A tryptophan sits among the mostly helical residues that form this site on muconolactone delta-isomerase from Antricoccus suffuscus, with nonpolar side chains nearby and several acidic ones around them. A 93-residue minibinder was edited against this surface, and each mutant was compared with the best design up to that point, called the reference. All structures and outcomes here were computed, by predicting each complex and assessing its interface, and none was measured.

Target sequence: MIALVNSYPLPMRPSAAAPDRSAVWEWLAPLQADGTVKYFYPKLGRGAVALFEVDSAETLQGYLTQWAEFVPCTFDVTVLVDPGYQKRLVGADD

Starting binder: GAEEIRAEMERFRNLAKYDARQIYERAEKRASDPSVPPAESQYQSAMYALRFMLRRLRPAVKNDPELADELEALVREVVADFERLEARIAALS

Modelled complex:
Amino acid sequence: MIALVNSYPLPMRPSAAAPDRSAVWEWLAPLQADGTVKYFYPKLGRGAVALFEVDSAETLQGYLTQWAEFVPCTFDVTVLVDPGYQKRLVGADD
Amino acid sequence: GAEEIRAEMERFRNLAKYDARQIYERAEKRASDPSVPPAESQYQSAMYALRFMLRRLRPAVKNDPELADELEALVREVVADFERLEARIAALS
């Protein structure tokens, strides 16, 4: 399963608390190292876009639940198809 | 307040249970299909998130002995769950 995840941090600014921005990078490191996260880019402003390759929607939900504990946010998730599969389906092999 | 802290403790419990189940399911799939990635990064990510939540929870309960006792009981519960998870994974070999 290939998923494009777009995070939208909540607009809250509690006077006593700030998101731990370094936590996302530390959490991310093993996921990038083994190819679970293919790409991860902070957006201009707040939030990030990431490309996940996972075995199920349930696995992805686990990672997004973890991510939301570091930075409270909502996610927009787009499920993608491998382009090689689509090329084979329409007879446009590469 | 105490209600918000207990809600966060419940999120911690639920996250720990969810992650333990997902880690076991991958280890089980991998035992029958070696192309399935190992659960190591999944375990590391889960542990990082749980420790992150504890760093937030421990100061929040510092001056409330009842909540502090509840948190320690919860930590013992989660540690026991992950010890059982590790034993179940080892038994798959």
């Amino acid at each position: 399963m290939i998923a494009l995840v777009n995070s939208y941090p909540l607009p809250m600014r509690p006077s006593a608390a700030a998101p731990d921005r370094s936590a996302v990078w530390e959490w991310l490191a093993p996921l990038q190292a083994d190819g679970t996260v293919k790409y991860f880019y902070p957006k201009l402003g707040r939030g990030a876009v990431a490309l996940f390759e996972v075995d199920s929607a349930e696995t992805l939900q686990g990672y997004l639940t973890q991510w939301a504990e570091f930075v409270p946010c909502t996610f927009d998730v787009t499920v993608l198809v491998d382009p090689g599969y689509q090329k084979r389906l329409v007879g446009a092999d590469d | 307040g105490a209600e918000e802290i207990r809600a966060e403790m419940e999120r911690f419990r639920n996250l720990a249970k969810y992650d333990a189940r997902q880690i076991y399911e991958r280890a089980e799939k991998r035992a029958s299909d070696p192309s399935v990635p190992p659960a190591e990064s999944q375990y590391q990510s889960a542990m990082y998130a749980l420790r992150f939540m504890l760093r937030r929870l421990r100061p929040a309960v510092k001056n409330d002995p009842e909540l502090a006792d509840e948190l320690e009981a919860l930590v013992r519960e989660v540690v026991a769950d992950f010890e059982r998870l590790e034993a179940r994974i080892a038994a798959l070999s």

The starting design, which was the first reference, used two helices. The first ran past the target's Asp55, Glu58, Thr65, Gln66 and Glu69. The second lay across the target's Trp27, Pro30, Leu31 and Phe70, and also reached Glu69.

R11N was predicted to impair binding severely. Arg11, on the binder's first helix, had formed a salt bridge with the target's Glu69, and with asparagine there the binder could not be placed reliably. The shorter, neutral amide probably lacked the reach and charge to pair with that carboxylate.

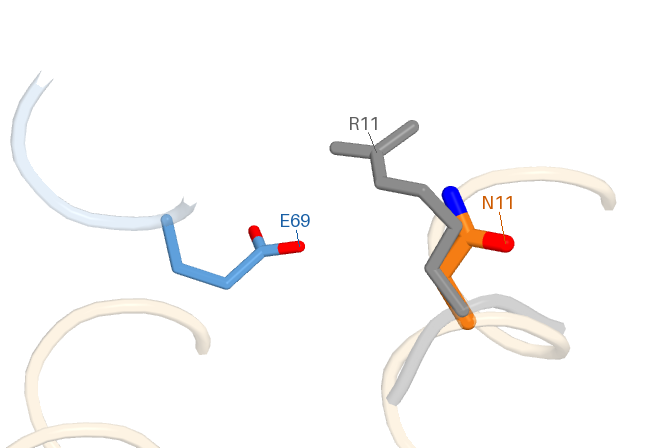
R11N beside the target's Glu69, with the old side chain in gray, the new one in orange and target residues in blue. Here and below, any dashes link polar atoms that lie close in one sampled model; a bond that most other predictions lack is treated as absent in the text.

Y18F+A49L scored above the reference and replaced it. On the first helix, Tyr18 had hydrogen-bonded to the backbone of the target's Glu58 and rested against Glu58, Gln61 and Gly62. Without the hydroxyl, Phe18 lay against the target's Thr59, Gly62, Tyr63 and Gln66. On the second helix, Leu49 kept alanine's contacts with the target's Gln66 and Phe70 and extended to Glu69. The binder's Arg26 also switched its salt bridge from the target's Asp55 to Asp34. Fuller nonpolar packing may explain the gain, although neither edit was tested alone.

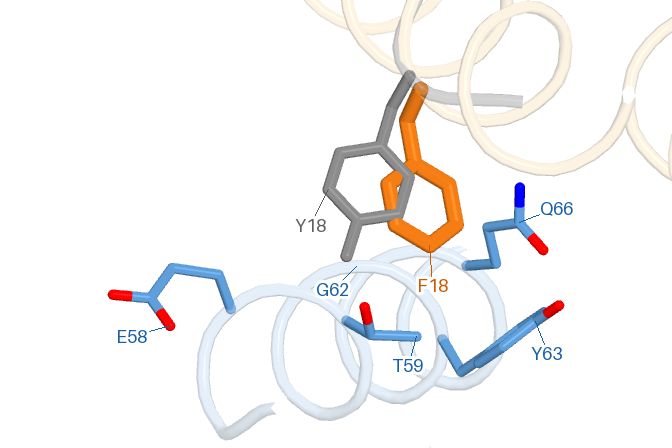
Y18F with the target's Glu58, Thr59, Gly62, Tyr63 and Gln66, the old binder laid onto the new pose.

With D19E, the modelled interaction got much weaker. Glutamate kept the hydrogen bond that Asp19 had made from the first helix to the target's Gln66, while the binder's Leu49 lost contact with the target's Glu69. The extra methylene may have disturbed nearby packing, but so small a change in contacts did not account for the size of the loss.

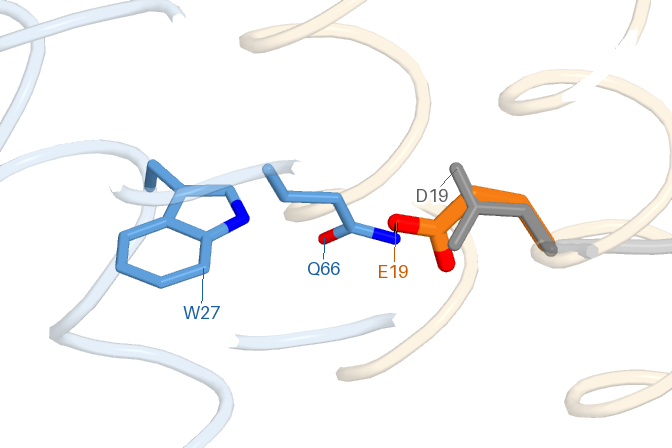
D19E with the target's Trp27 and Gln66.

F18A+L49K came out far behind in the prediction, and no dependable binding arrangement emerged. Alanine removed the ring that had covered the target's Gly62 and Tyr63, while lysine brought a charge to the position beside the target's Phe70. Either lost packing or the cost of burying a charge could have been responsible.

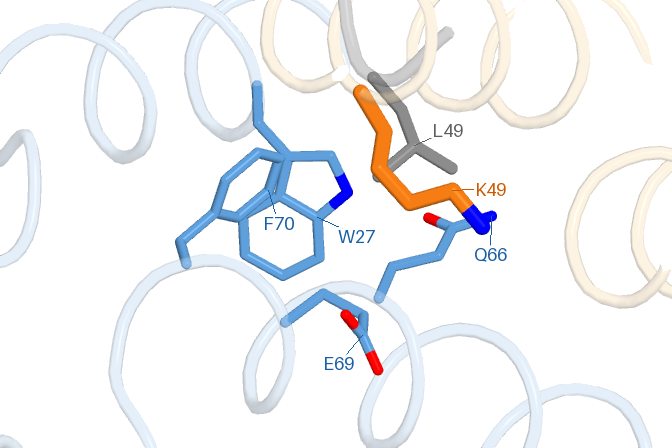
L49K with the target's Trp27, Gln66, Glu69 and Phe70.

F52M was predicted to be highly damaging. Phe52, on the binder's second helix, had nestled against the target's Asp20, Ala23 and Phe70, and the mutant's position on the target was uncertain. Methionine is also hydrophobic, but its flexible chain was probably a poor substitute for a flat, rigid ring.

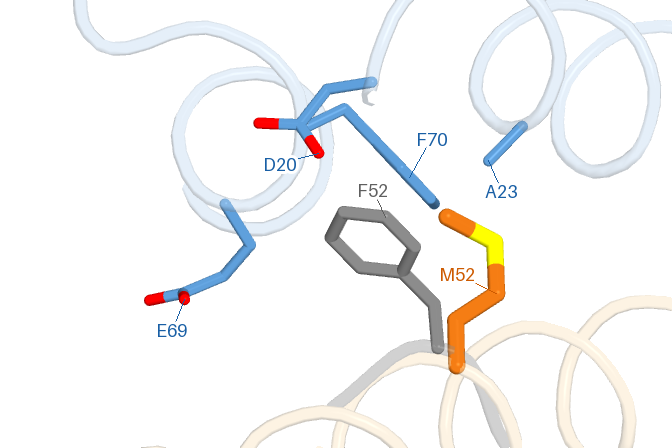
F52M laid onto the earlier pose, with the target's Asp20, Ala23, Glu69 and Phe70.

Y48M was predicted to be tolerated, scoring about level with the reference, and was not carried forward. Tyr48, on the second helix, had leaned against the target's Glu26 and Trp27. Methionine kept those contacts and added Ala23, and the binder's loop residue Pro37 came against the target's Asp34. This position apparently needed neither a ring nor a hydroxyl.

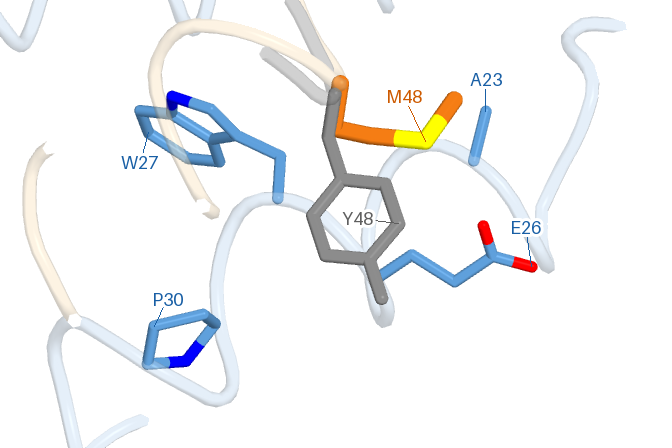
Y48M with the target's Ala23, Glu26, Trp27 and Pro30.

R11Y+S45L scored far below the reference, leaving no well-defined complex. Tyrosine could not reproduce the salt bridge from Arg11 to the target's Glu69. Ser45, on the second helix, had hydrogen-bonded to both the backbone and side chain of the target's Trp27, close against Pro30 and Leu31. Leucine offered no hydroxyl and needed more room. Since losing Arg11 had already been costly in the prediction, the effect of S45L itself remained unclear.

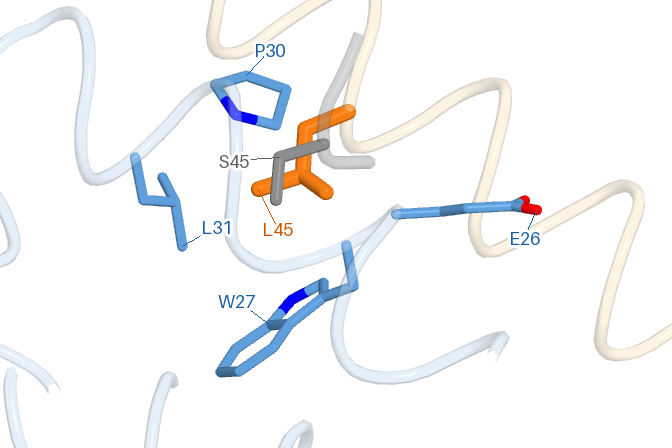
S45L laid onto the earlier pose, with the target's Glu26, Trp27, Pro30 and Leu31.

L49A+F52Y came out behind in the prediction. Ala49 still touched the target's Gln66 and Phe70 but fell short of Glu69, while Tyr52 kept the partners of Phe52. The binder shifted, regaining contacts from the starting design, including the bridge from its Arg26 to the target's Asp55. Its Phe18 drew away from the target's Thr59, Tyr63 and Gln66. This suggested that Leu49 helped set the newer pose, though the hydroxyl added at position 52 could also have moved it.

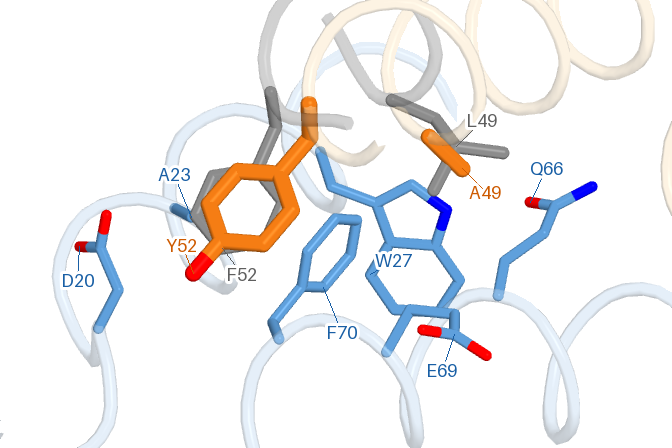
L49A+F52Y with the target's Asp20, Ala23, Trp27, Gln66, Glu69 and Phe70.

S41R weakened the modelled interaction greatly. Ser41, early in the second helix, had fitted against the target's Pro30 and Asp34 and hydrogen-bonded to the latter. Arginine formed no salt bridge with Asp34 and only grazed the target's Ala29 and Pro30. The binder's Gln44 also left the target's Pro30, and its Ser45 lost the bond to the Trp27 backbone. The long side chain probably did not fit where the helix approached so closely.

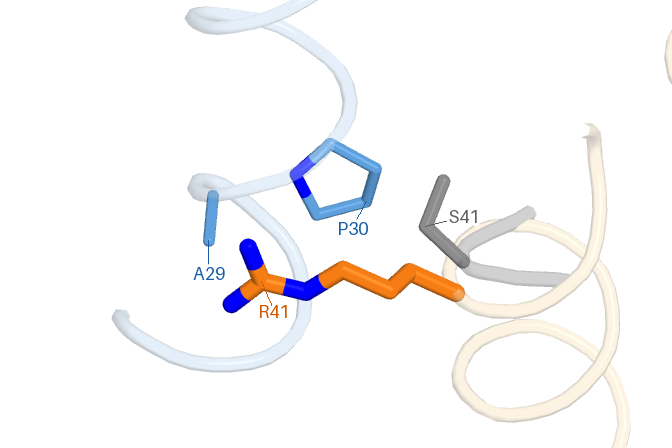
S41R with the target's Ala29 and Pro30, the old binder laid onto the new pose.

Q22F+R26Y, both on the first helix, was predicted to impair binding heavily. Gln22 had only brushed the target's Thr59 and Tyr63, whereas Phe22 covered Thr59, Gly62, Tyr63 and Gln66, the surface used by the binder's Phe18. Tyr26 touched the target's Thr59 and gave up the salt bridge with Asp34. The pose moved, and the binder's Leu15 came off the target's Thr65 and Gln66. The new aromatic contacts seemed to have come at the expense of existing ones.

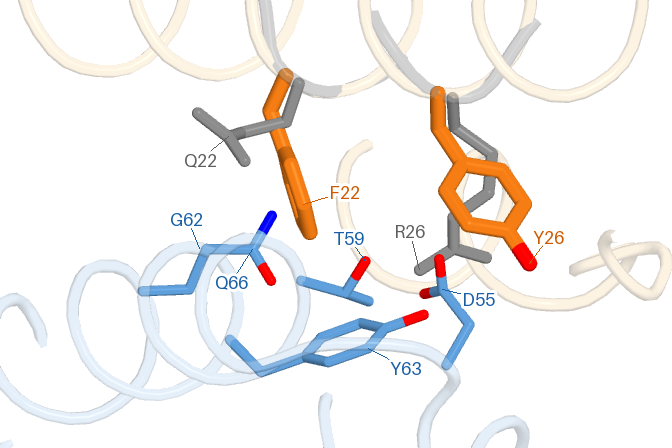
Q22F+R26Y with the target's Asp55, Thr59, Gly62, Tyr63 and Gln66, the old binder laid onto the new pose.

Q42D scored well below the reference, a large drop. Gln42, on the second helix, had made only glancing contact with the target's Asp34 and Tyr63. Aspartate placed a negative charge near Asp34, so repulsion was the likely cause, even at a position that had contributed little packing.

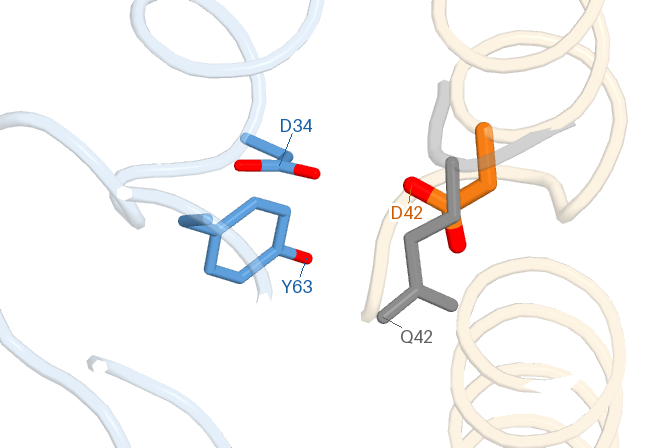
Q42D with the target's Asp34 and Tyr63.

R26N was predicted to be very damaging, and the binder had no reliable placement. The edit removed the salt bridge from Arg26 to the target's Asp34. As a lone change, it pointed to the value of a long, positive side chain here, and suggested that losing Arg26 had also contributed to the result for Q22F+R26Y.

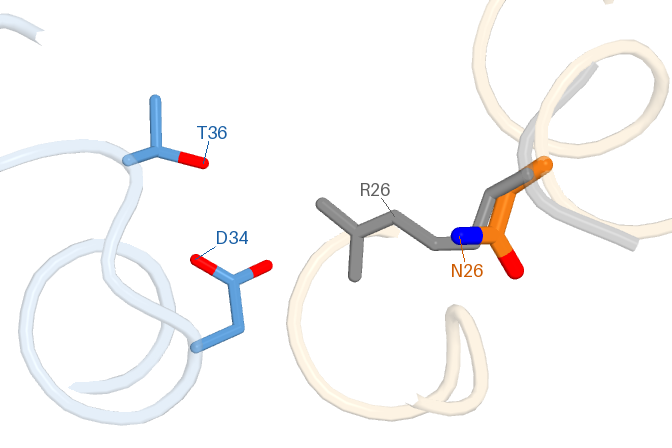
R26N with the target's Asp34 and Thr36.

D19I made the modelled interaction weaker. Isoleucine touched the target's Gln66 but could not hydrogen-bond to it as Asp19 had. The binder's Gln22 gained a hydrogen bond to the target's Thr59, while its Phe18 lost Tyr63 and Gln66. Glutamate had kept the bond to Gln66 and fared worse still, so side-chain size and fit probably mattered here in addition to hydrogen bonding.

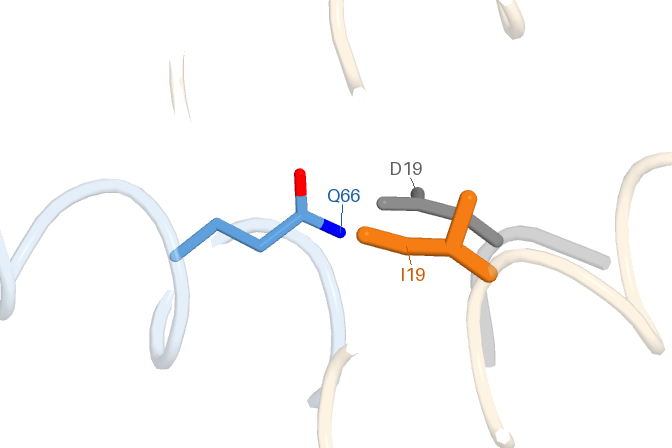
D19I beside the target's Gln66.

F52L came out far behind in the prediction, with no settled position for the binder. Like methionine, leucine kept the hydrophobic character of Phe52 but lacked its ring. Together these mutants suggested that the patch formed by the target's Asp20, Ala23 and Phe70 suited an aromatic shape.

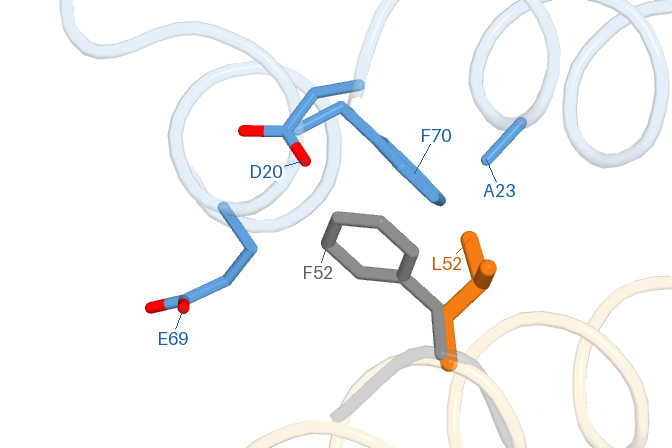
F52L laid onto the earlier pose, with the target's Asp20, Ala23, Glu69 and Phe70.

R26L+R56M was predicted to impair binding severely, and the modelled complex was unreliable. Leucine removed the salt bridge to the target's Asp34. Methionine replaced Arg56, on the second helix, which had both bridged to the target's Glu69 and hydrogen-bonded to its backbone. Losing Arg26 alone had already caused a large drop, so the cost of R56M could not be separated out.

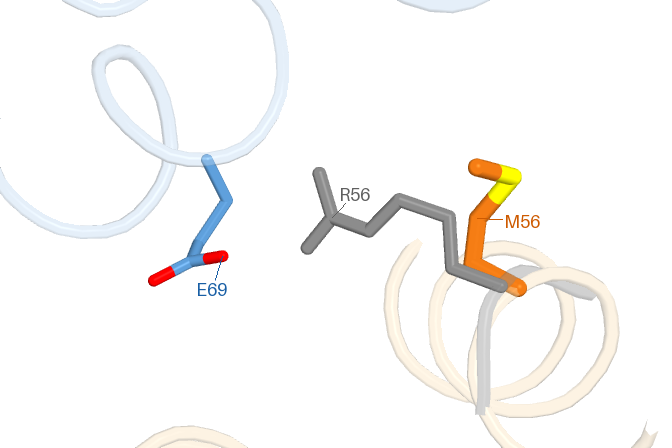
R56M laid onto the earlier pose, beside the target's Glu69.

Y48V was predicted to improve binding and became the reference, joining Y18F and A49L. Valine kept tyrosine's contacts with the target's Glu26 and Trp27 and added Phe70. The binder's Pro37 met the target's Asp34, but that had also happened with Y48M, which brought no gain. The advantage more plausibly came from a compact, branched side chain fitting against both Trp27 and Phe70.

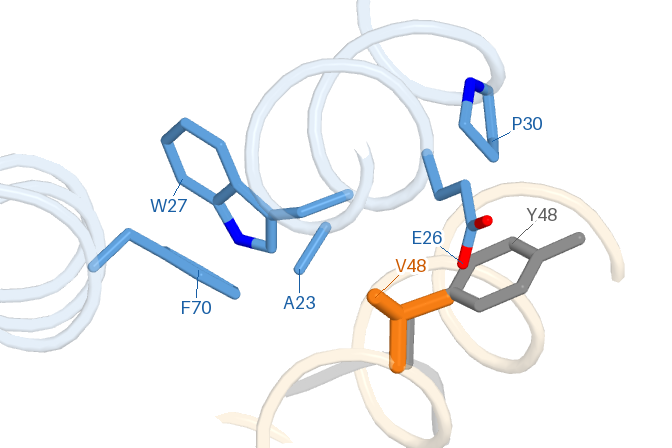
Y48V with the target's Ala23, Glu26, Trp27, Pro30 and Phe70.

A20R+M53R scored far below the new reference. The binder's position 20, on the first helix, had no persistent target contact as either alanine or arginine. On the second helix, Met53 had rested against the target's Glu69, and Arg53 formed a salt bridge with it. However, the binder's Leu15 lost its hold on the target's Thr65 and Gln66, which suggested that the first helix had been displaced.

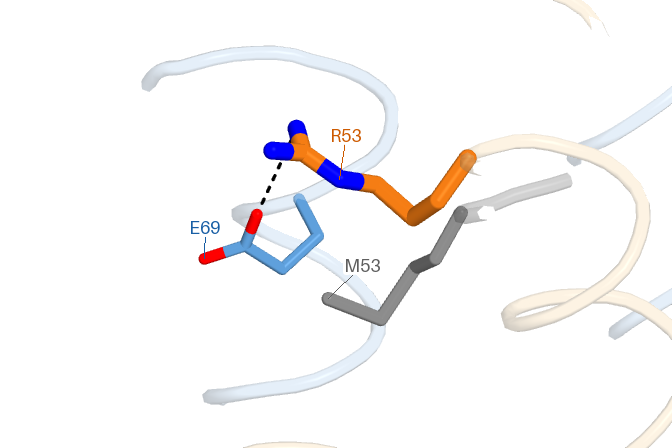
M53R from A20R+M53R, beside the target's Glu69.

M53R alone also made the modelled interaction much weaker, so A20R was not needed for the loss. Arg53 again paired with the target's Glu69, and the binder's Leu15 again left the target's Thr65 and Gln66. In the reference, Glu69 was already served by the binder's Arg11 and Arg56. Another arginine may have crowded them, adding little attraction while disrupting packing.

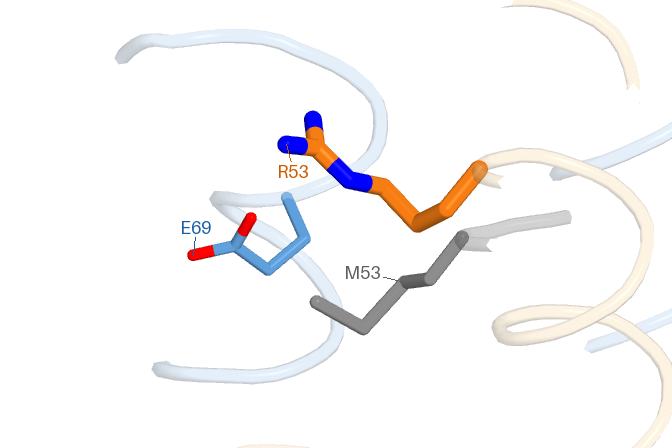
M53R as a single edit, beside the target's Glu69.

D19A+M53R was likewise predicted to be highly damaging. Ala19 had no lasting contact with the target, and the binder's Gln22 took over hydrogen bonding to the target's Gln66. Arg53 formed the same salt bridge, with the same loss of Leu15 packing. Removing the aspartate did not rescue M53R, and its own effect could not be judged against that background.

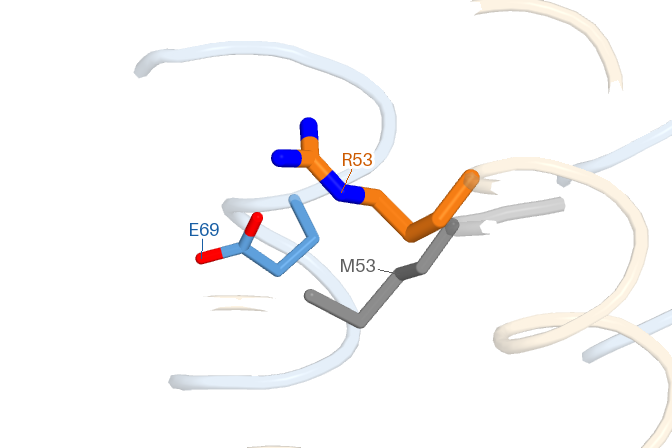
M53R from D19A+M53R, beside the target's Glu69.

The best design overall carried Y18F+A49L+Y48V. It scored above the starting design, and its interface was predicted with confidence.

Final binder: GAEEIRAEMERFRNLAKFDARQIYERAEKRASDPSVPPAESQYQSAMVLLRFMLRRLRPAVKNDPELADELEALVREVVADFERLEARIAALS

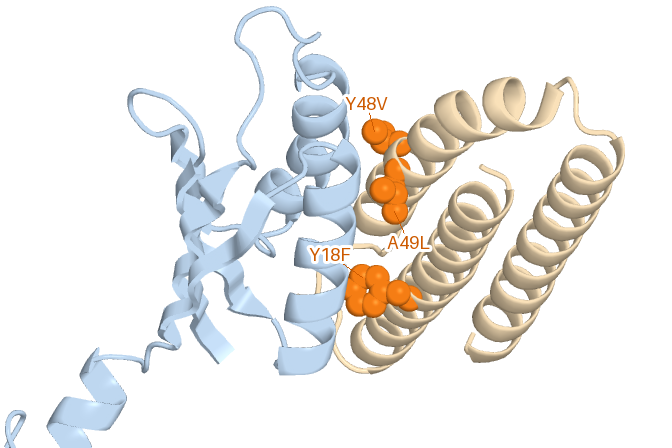
The final complex, with the target in pale blue, the binder in pale orange and the side chains that differ from the start as orange spheres.

The predictions favored a binder with closely fitted nonpolar side chains around the target's Trp27 and Phe70: compact valine at binder position 48, leucine at 49 and an aromatic ring, phenylalanine, at 52. On the first helix they favored Phe18 over the target's Gly62 and Tyr63, with Leu15 staying against Thr65 and Gln66. Phe18 and Leu49 were supported only as a pair.

Among polar contacts, the predictions favored the binder's Arg11 at the target's Glu69, Arg26 at Asp34, the short Asp19 at Gln66 and the small Ser41 at Pro30 and Asp34. The binder's Ser45 and Arg56 also bonded to the target, but neither was tested alone. The changes to avoid were replacing Arg11 or Arg26 with neutral residues, losing the ring at 52, enlarging 19 or 41, putting an acid at 42, and exchanging Met53 for arginine, whose new salt bridge came with much weaker predicted binding.